The target is a bacterial RNase H type-1 domain-containing protein.

Target sequence: MNYQEIIINTDGGARGNPGPAAVGIVISGKKEDSDYLFEHSETIGDQTNNTAEYKAVIIALQLIGKKDLTTETLTFILDSELIVRQILGKYRVKETHLQSLVKEVHLLIKELKDKNLLKAINFRHVRRHENKRADQLVNQALDSLK

Starting minibinder: MLSELYSDEELERLFAAQGEEAQRLYREMREAFGDDPEAQEVLLGFAFRAENAAEASEEERAERVRELRRNLERLRRR

Computed backbone of the complex, before any changes:
Amino acid sequence: MNYQEIIINTDGGARGNPGPAAVGIVISGKKEDSDYLFEHSETIGDQTNNTAEYKAVIIALQLIGKKDLTTETLTFILDSELIVRQILGKYRVKETHLQSLVKEVHLLIKELKDKNLLKAINFRHVRRHENKRADQLVNQALDSLK
Amino acid sequence: MLSELYSDEELERLFAAQGEEAQRLYREMREAFGDDPEAQEVLLGFAFRAENAAEASEEERAERVRELRRNLERLRRR
Repeated sequence: MNYQEIIINTDGGARGNPGPAAVGIVISGKKEDSDYLFEHSETIGDQTNNTAEYKAVIIALQLIGKKDLTTETLTFILDSELIVRQILGKYRVKETHLQSLVKEVHLLIKELKDKNLLKAINFRHVRRHENKRADQLVNQALDSLK
Repeated sequence: MLSELYSDEELERLFAAQGEEAQRLYREMREAFGDDPEAQEVLLGFAFRAENAAEASEEERAERVRELRRNLERLRRR
């Protein structure tokens, strides 16, 4: 099925920096008479907060590919301005580990485009309260470790 | 990272599609800085946005080219 826009809300967080970390992902799309909604969370071991944010994006891109979702535009919404600017190439990434994560994001996007699953991708940052469900999913995953 | 994501031919095509000035700036960046990590990061950001952003207005494309020029000038002043 071909959507005009699929929106992905992601959040990643750790309890400690580094510490036990998780990702929360909400994939949504609307078509004329139907809506798509898929939610995912998982723990990702001990990570820094920034690594968790990147891994949320990476896992979300993998989910789009695995589910074979097709859209004109894929829009990522994060509450991290830093990560958004780094992915877009508007802010320098000096840390080698983060450079590897940005590379993985870009490679996954090229793979999705090569498979004709999307034509355009946008990344936007929002305030934390505008990303609540993804944040809740992170906390649910982290709480399951207790 | 740039060469692992884009072939030289892909980069030539992407920059040329953004206009003659973008193509000239790309070639100037490659000639002046080669594999300099900061220059490669600038080229990667431009290529990624040119390839992947939603259809850009003429003004948005012009701003990308102005940004590229500013980055070239900054790198030359290092």

All structures and binding effects described here were predicted by computation, and none was measured.

## Design 1: E10L+F48V

Predicted binding after the binder substitutions E10L+F48V was sharply reduced relative to the starting sequence, the first template. E10, in the binder's first helix, had formed a salt bridge with target K110, while F48, in its third, had rested against target H106 and I109. No reliable pose emerged. Losing both a charge pair and a broad aromatic surface was a plausible cause.

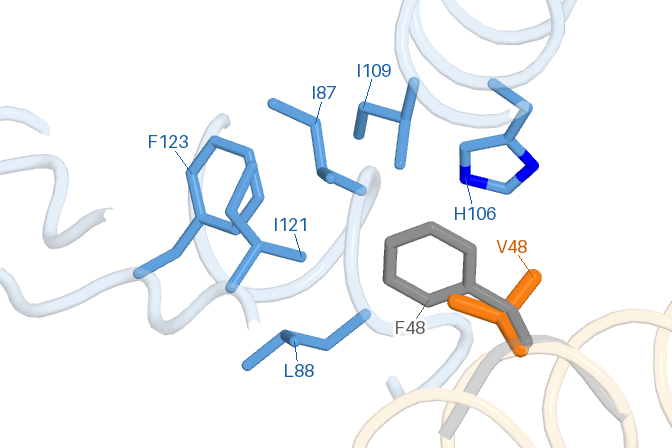
F48V laid onto the earlier design's pose near target L88, H106 and I109, with the old side chain gray, the new one orange and target residues blue. Only one of the repeated predictions is pictured each time, with dashes for its possible hydrogen bonds; only those that persist from model to model count as bonds in the text.

## Design 2: L5V+F48L

In this model, L5V+F48L appeared to leave the binder worse at binding. In the N-terminal loop, V5 kept target H106 and added a backbone hydrogen bond to target K110, but lost L107. Binder L48 met target L88 and H106 without reaching I109, and binder E51 switched its salt bridge from K110 to K113. The smaller side chains probably covered the target helix less fully.

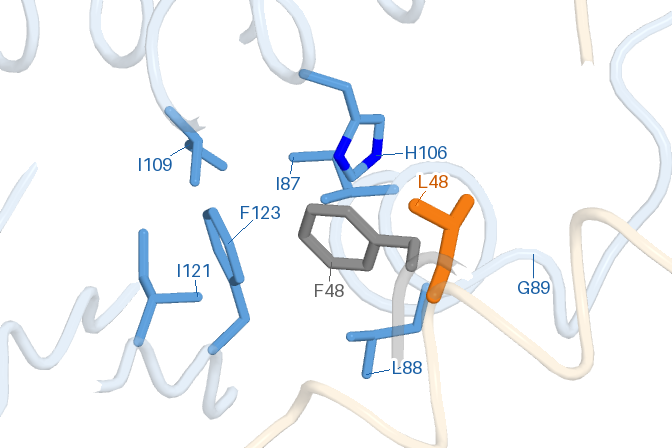
F48L with target L88, H106, I109 and I121.

## Design 3: E10D+E38R

E10D+E38R was predicted to be highly detrimental to binding, and the complex could not be placed with confidence. The binder's glutamates had paired with target K110 and R92, respectively. Aspartate shortened the reach toward the lysine, while arginine at position 38, in the third helix, would likely repel its former partner.

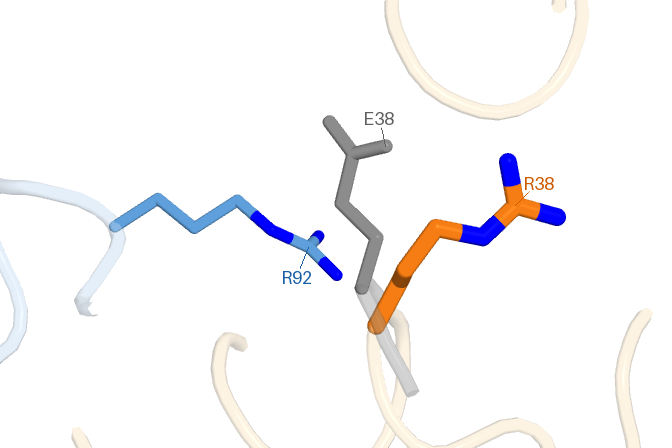
E38R with target R92.

## Design 4: E41D+L44Q

Carrying E41D+L44Q, the modelled complex appeared far less stable than the template. On the binder's third helix, E41 had paired with target R92 and hydrogen-bonded to the V93 backbone, and L44 had leaned on target H106. The new pose was uncertain, but a shorter acid and a polar replacement for leucine could each have loosened this face.

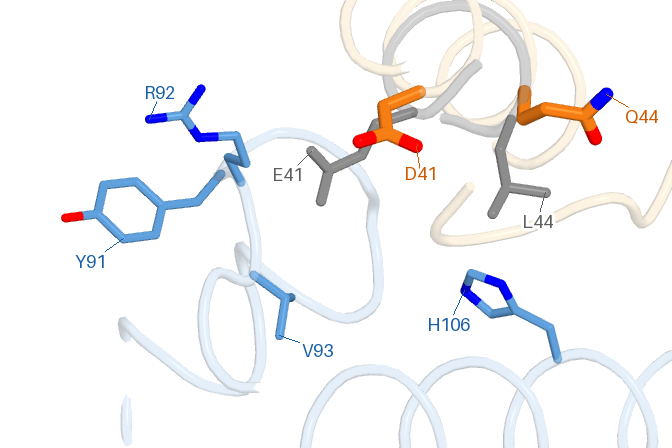
E41D+L44Q with target R92, V93 and H106.

## Design 5: Y6F+F48W

Computed binding declined after Y6F+F48W. Binder Y6, a loop residue, had only grazed target K110, whereas F48 had lain against target H106 and I109. No dependable pose was available to explain the loss. Tryptophan may have been too bulky there, although the missing tyrosine hydroxyl could also have mattered.

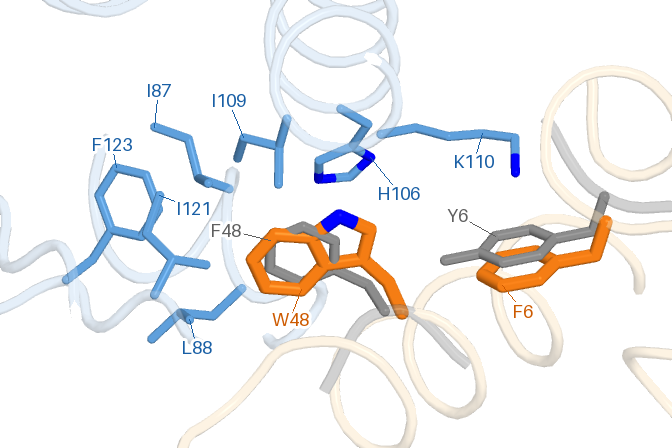
Y6F+F48W with target H106, I109 and K110.

## Design 6: G45L+A56P

G45L+A56P appeared to leave the modelled binder much worse at binding, with no trustworthy pose. Binder G45, in the third helix, had skimmed target L88 and G89, while A56, in the following loop, had no consistent contact. Leucine may have crowded a close approach, or proline may have distorted the loop.

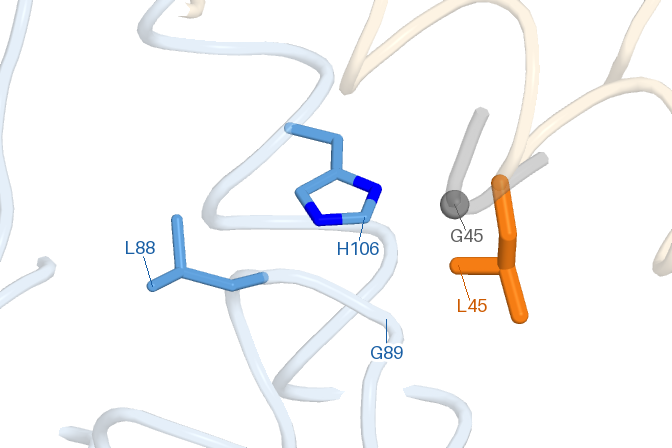
G45L with target L88, G89 and H106.

## Design 7: G45A+N52K

G45A+N52K was predicted to be roughly neutral for binding, and the template was kept. The pose changed, however, and binder A45 now met target K110 instead of L88 and G89. Binder N52 had touched target K113 and made a backbone-to-backbone hydrogen bond with the strand residue I121, but K52 held no lasting contact. The result therefore said little about tolerance in the original pose.

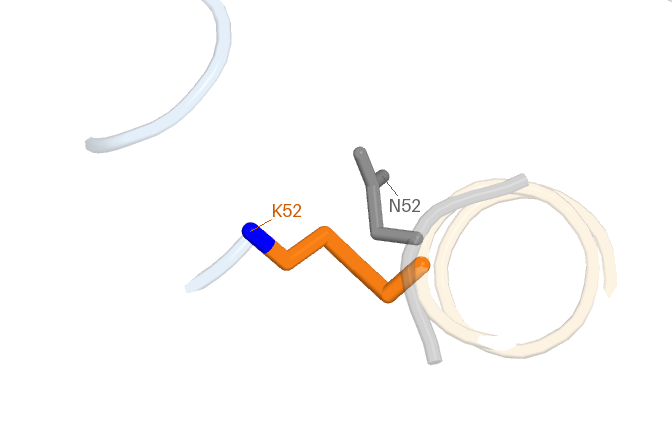
N52K with the old binder laid onto the new pose, where no target residue is close enough to be drawn.

## Design 8: E38D+E41Y

With E38D+E41Y, the predicted complex appeared far more stable, and this design became the template. Binder D38 preserved the salt bridge to target R92. Binder Y41 gave up glutamate's bridge to R92 and hydrogen bond to V93, but lay against target G89, Y91 and R92 and hydrogen-bonded to the Q86 and Y91 backbones. Binder F48 also gained target L88.

Apparently one acid sufficed for R92, leaving room for a ring to cover the target loop. The new contacts pointed to tyrosine, though its contribution was not isolated.

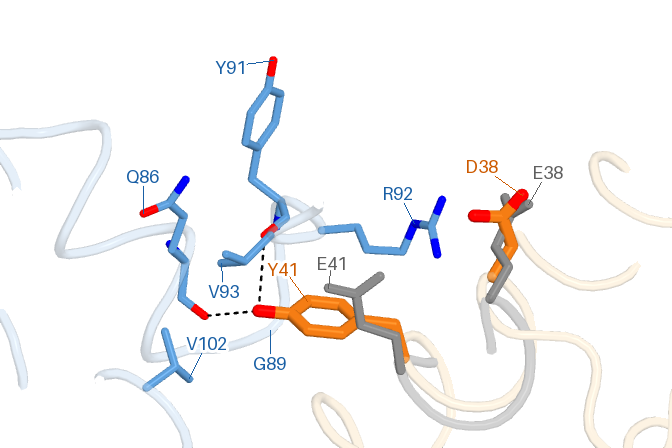
E38D+E41Y with target Q86, G89, Y91 and R92.

## Design 9: E10L+E67L

Predicted binding was reduced after E10L+E67L. Binder L10 only brushed target K110, where glutamate had made a salt bridge, and binder R49 lost contact with target L88. Position 67, in the fourth helix, had no regular partner before or after. The missing charge pair was the simplest explanation, and the milder loss hinted that F48V had contributed in design 1, albeit on another template.

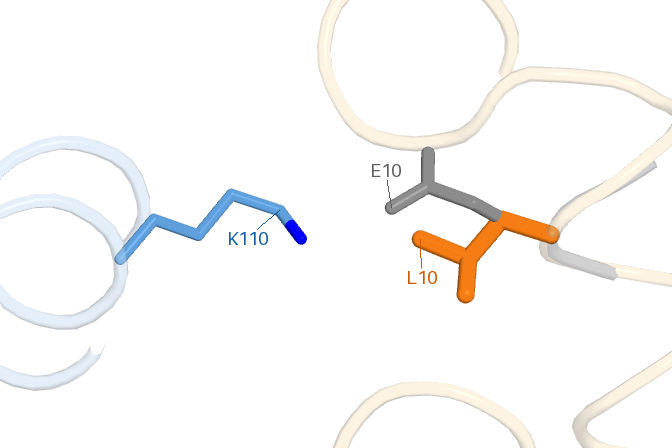
E10L with target K110.

## Design 10: E4D+E51N

In the model, E4D+E51N left the binder markedly worse at binding. Binder E4, in the N-terminal loop, had paired with target K103, but D4 merely grazed L107. On the third helix, N51 made a backbone hydrogen bond to target K113 but lacked glutamate's salt bridge to K110. These results suggested that the target's lysines needed partners with both negative charge and reach.

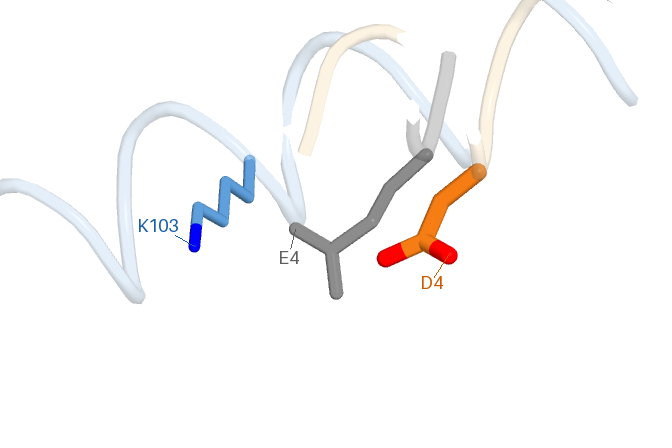
E4D with target K103.

## Design 11: Y41E+A53F

Y41E+A53F was predicted to be strongly detrimental, and no credible pose was found. Restoring glutamate removed the binder ring that had covered target G89, Y91 and R92, consistent with the reading of design 8. Phenylalanine also added bulk to a binder loop position that had scarcely reached target A120, so the cause remained ambiguous.

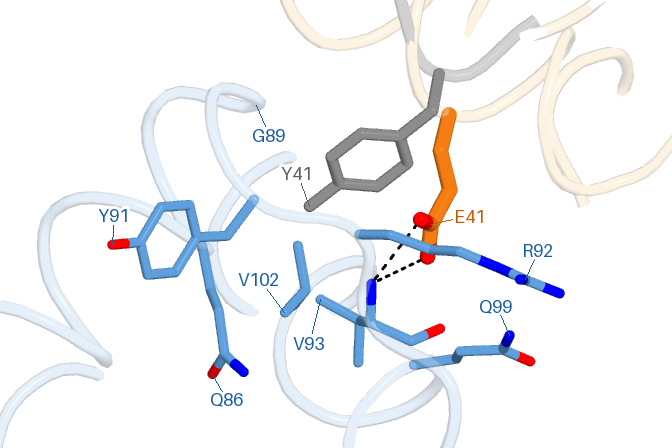
Y41E with target Q86, G89, Y91 and R92.

## Design 12: D38Y+G45V

Carrying D38Y+G45V, the computed complex appeared much less stable than the template. Binder Y38 still touched target R92 but could not form a salt bridge, and V45 pressed against target G89. Binder Y41 picked up target V93, Q99 and V102, while E4 lost target K103 and L5 lost H106. The branched valine may have shifted the binder, compounding the loss of charge.

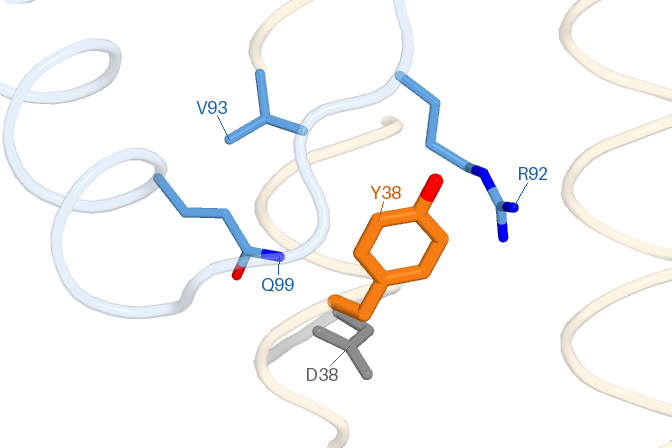
D38Y near target R92, V93 and Q99, with the old binder laid onto the new pose.

## Design 13: Y41W+R49S

Predicted binding improved after Y41W+R49S, and this design became the template. Binder W41 gave up tyrosine's hydrogen bonds and its contact with target Y91, but kept G89 and R92 and extended to V93 and V102. On the same helix, R49 had touched target L88 and hydrogen-bonded to its backbone, while sitting close to the like-charged K90. S49 made no persistent contact. Binder E67 now paired with target K90, and P37 met R92.

The larger ring probably suited the two valines, and removing arginine may have freed K90 for an acidic partner. Neither substitution was tested alone.

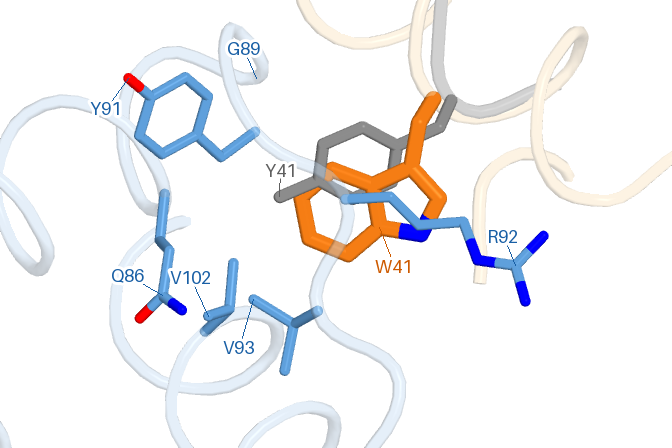
Y41W with target G89, R92, V93 and V102.

## Design 14: E4R+F48M

E4R+F48M appeared to leave the binder far worse at binding in the model, and its placement was unresolved. Arginine put a positive charge where binder E4 had paired with target K103. Flexible methionine replaced a ring that had spanned target L88, H106, I109 and I121. Either repulsion or a looser hydrophobic fit could have explained the loss.

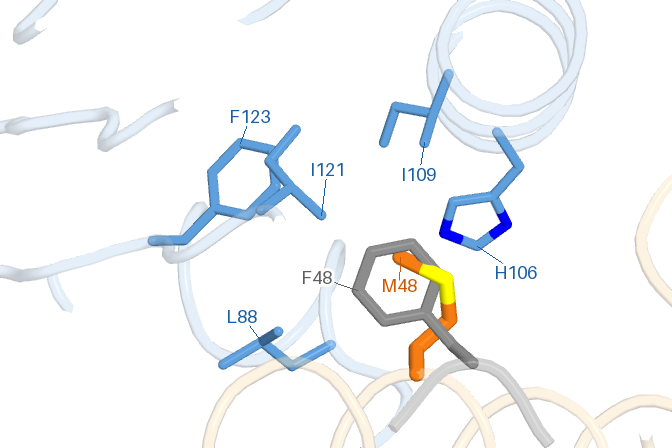
F48M with target L88, H106, I109 and I121.

## Design 15: L44I+G45A

L44I+G45A was predicted to be very detrimental despite its conservative chemistry. Binder I44 kept only a faint contact with target H106, A45 sat against target G89, and binder M1 lost target V102. Isoleucine's branching near the backbone may have fitted poorly, or alanine's methyl may have held the helix off the target. Alanine had appeared in a neutral design earlier, but in a different pose.

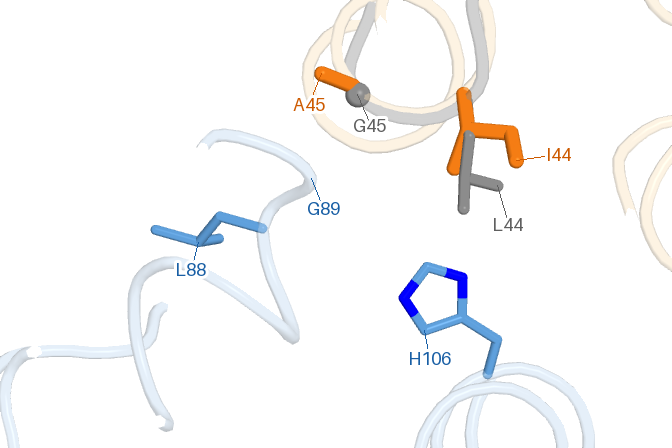
L44I+G45A with target L88, G89 and H106.

## Design 16: W41Y+L44Y

With W41Y+L44Y, the modelled complex appeared far less stable than the template. Binder Y41 still met target R92, V93 and V102, and it hydrogen-bonded to the Q86 backbone. Y44, however, lost leucine's contact with target H106, and binder M1 and Y6 also lost contacts along that target helix. Since tyrosine had served well at position 41 before, L44Y was the stronger suspect.

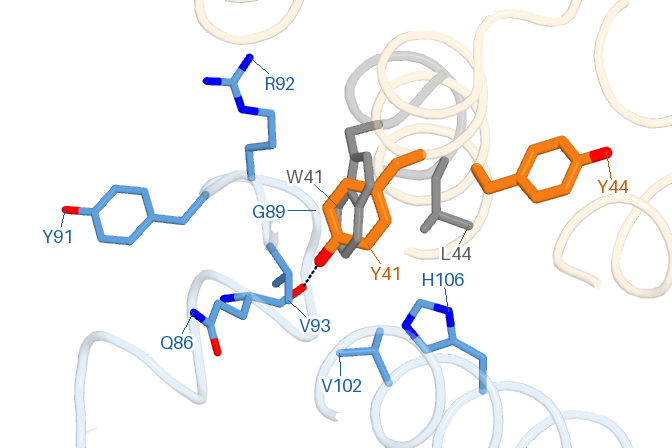
W41Y+L44Y with target Q86, R92, V93, V102 and H106.

## Design 17: E4D+W41D

Computed binding fell steeply after E4D+W41D, and no convincing pose remained. The binder's acid facing target K103 was shortened, as in design 10. A small, charged residue also replaced the tryptophan covering target G89, R92, V93 and V102. Any attraction to R92 seemed unable to make up for these losses.

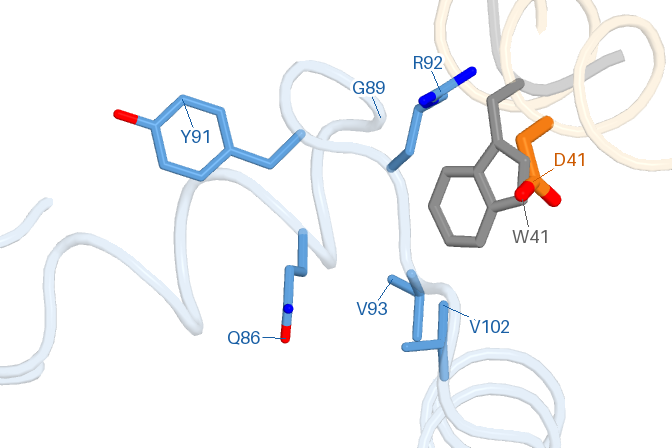
W41D with target G89, R92, V93 and V102.

## Design 18: E4W+A53V

In this model, E4W+A53V appeared to weaken binding. Binder W4 lay against target K103 and L107 and hydrogen-bonded to H106, but the K103 salt bridge was gone. V53 made only glancing contacts with target L88, I121 and N122. Binder W41 and A54 gained hydrogen bonds to the target backbone, while M1 lost target V102 and K103, and L5 lost L107. The tryptophan may have displaced its neighbours as well as removing a useful charge.

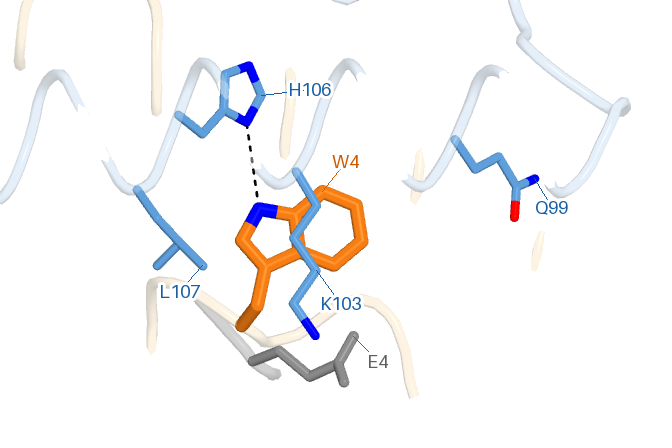
E4W with target K103, H106 and L107.

## Design 19: D38E+G45S

D38E+G45S was predicted to be detrimental to binding. Binder E38 hardly engaged target R92, where aspartate had made a salt bridge, and P37 lost R92 too. Binder S45 touched target G89 and hydrogen-bonded to the L88 backbone, without rescuing the design. Glutamate had paired with R92 in the starting binder, so its poorer fit here may have reflected the neighbouring W41 or a shift caused by serine.

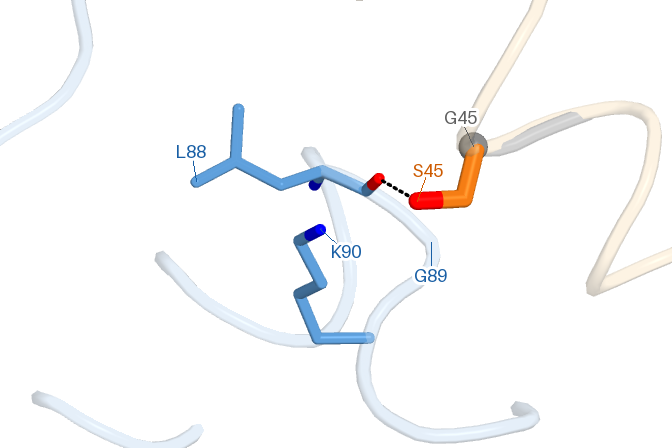
G45S with target L88, G89 and K90.

## What the predictions favored

Design 13 was the best overall, carrying E38D+E41W+R49S relative to the start. Its predicted binding was far better than the starting binder's, and its interface was modelled with confidence.

Final sequence: MLSELYSDEELERLFAAQGEEAQRLYREMREAFGDDPDAQWVLLGFAFSAENAAEASEEERAERVRELRRNLERLRRR

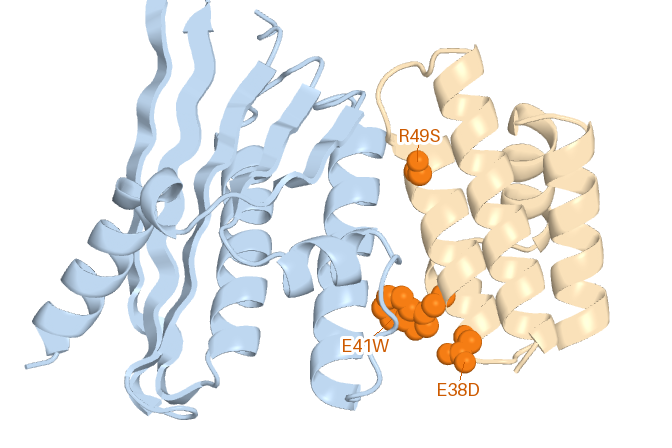
The whole final complex, with the target pale blue, the binder pale orange and the side chains that differ from the start as orange spheres.

Because substitutions came in pairs, preferences at single positions remained inferences. The predictions favored a hydrophobic face on the binder's third helix: a large aromatic at 41 over target G89, R92, V93 and V102, leucine at 44 against H106, and phenylalanine at 48 across L88, H106, I109 and I121. Glycine at 45 appeared to allow a close approach. Binder M1, L5 and Y6 covered more of the target helix, while N52 hydrogen-bonded to target K113 and the I121 backbone.

Around that face, the predictions favored acids opposite the target's basic residues: binder E4 for K103, E10 and E51 for K110, D38 for R92, and E67 for K90, with serine rather than arginine at 49. They argued against shortening the glutamates at 4 and 10, removing or reversing these charges, returning an acid to 41, adding bulk at 45, or replacing L44 or F48, even with similar hydrophobic residues.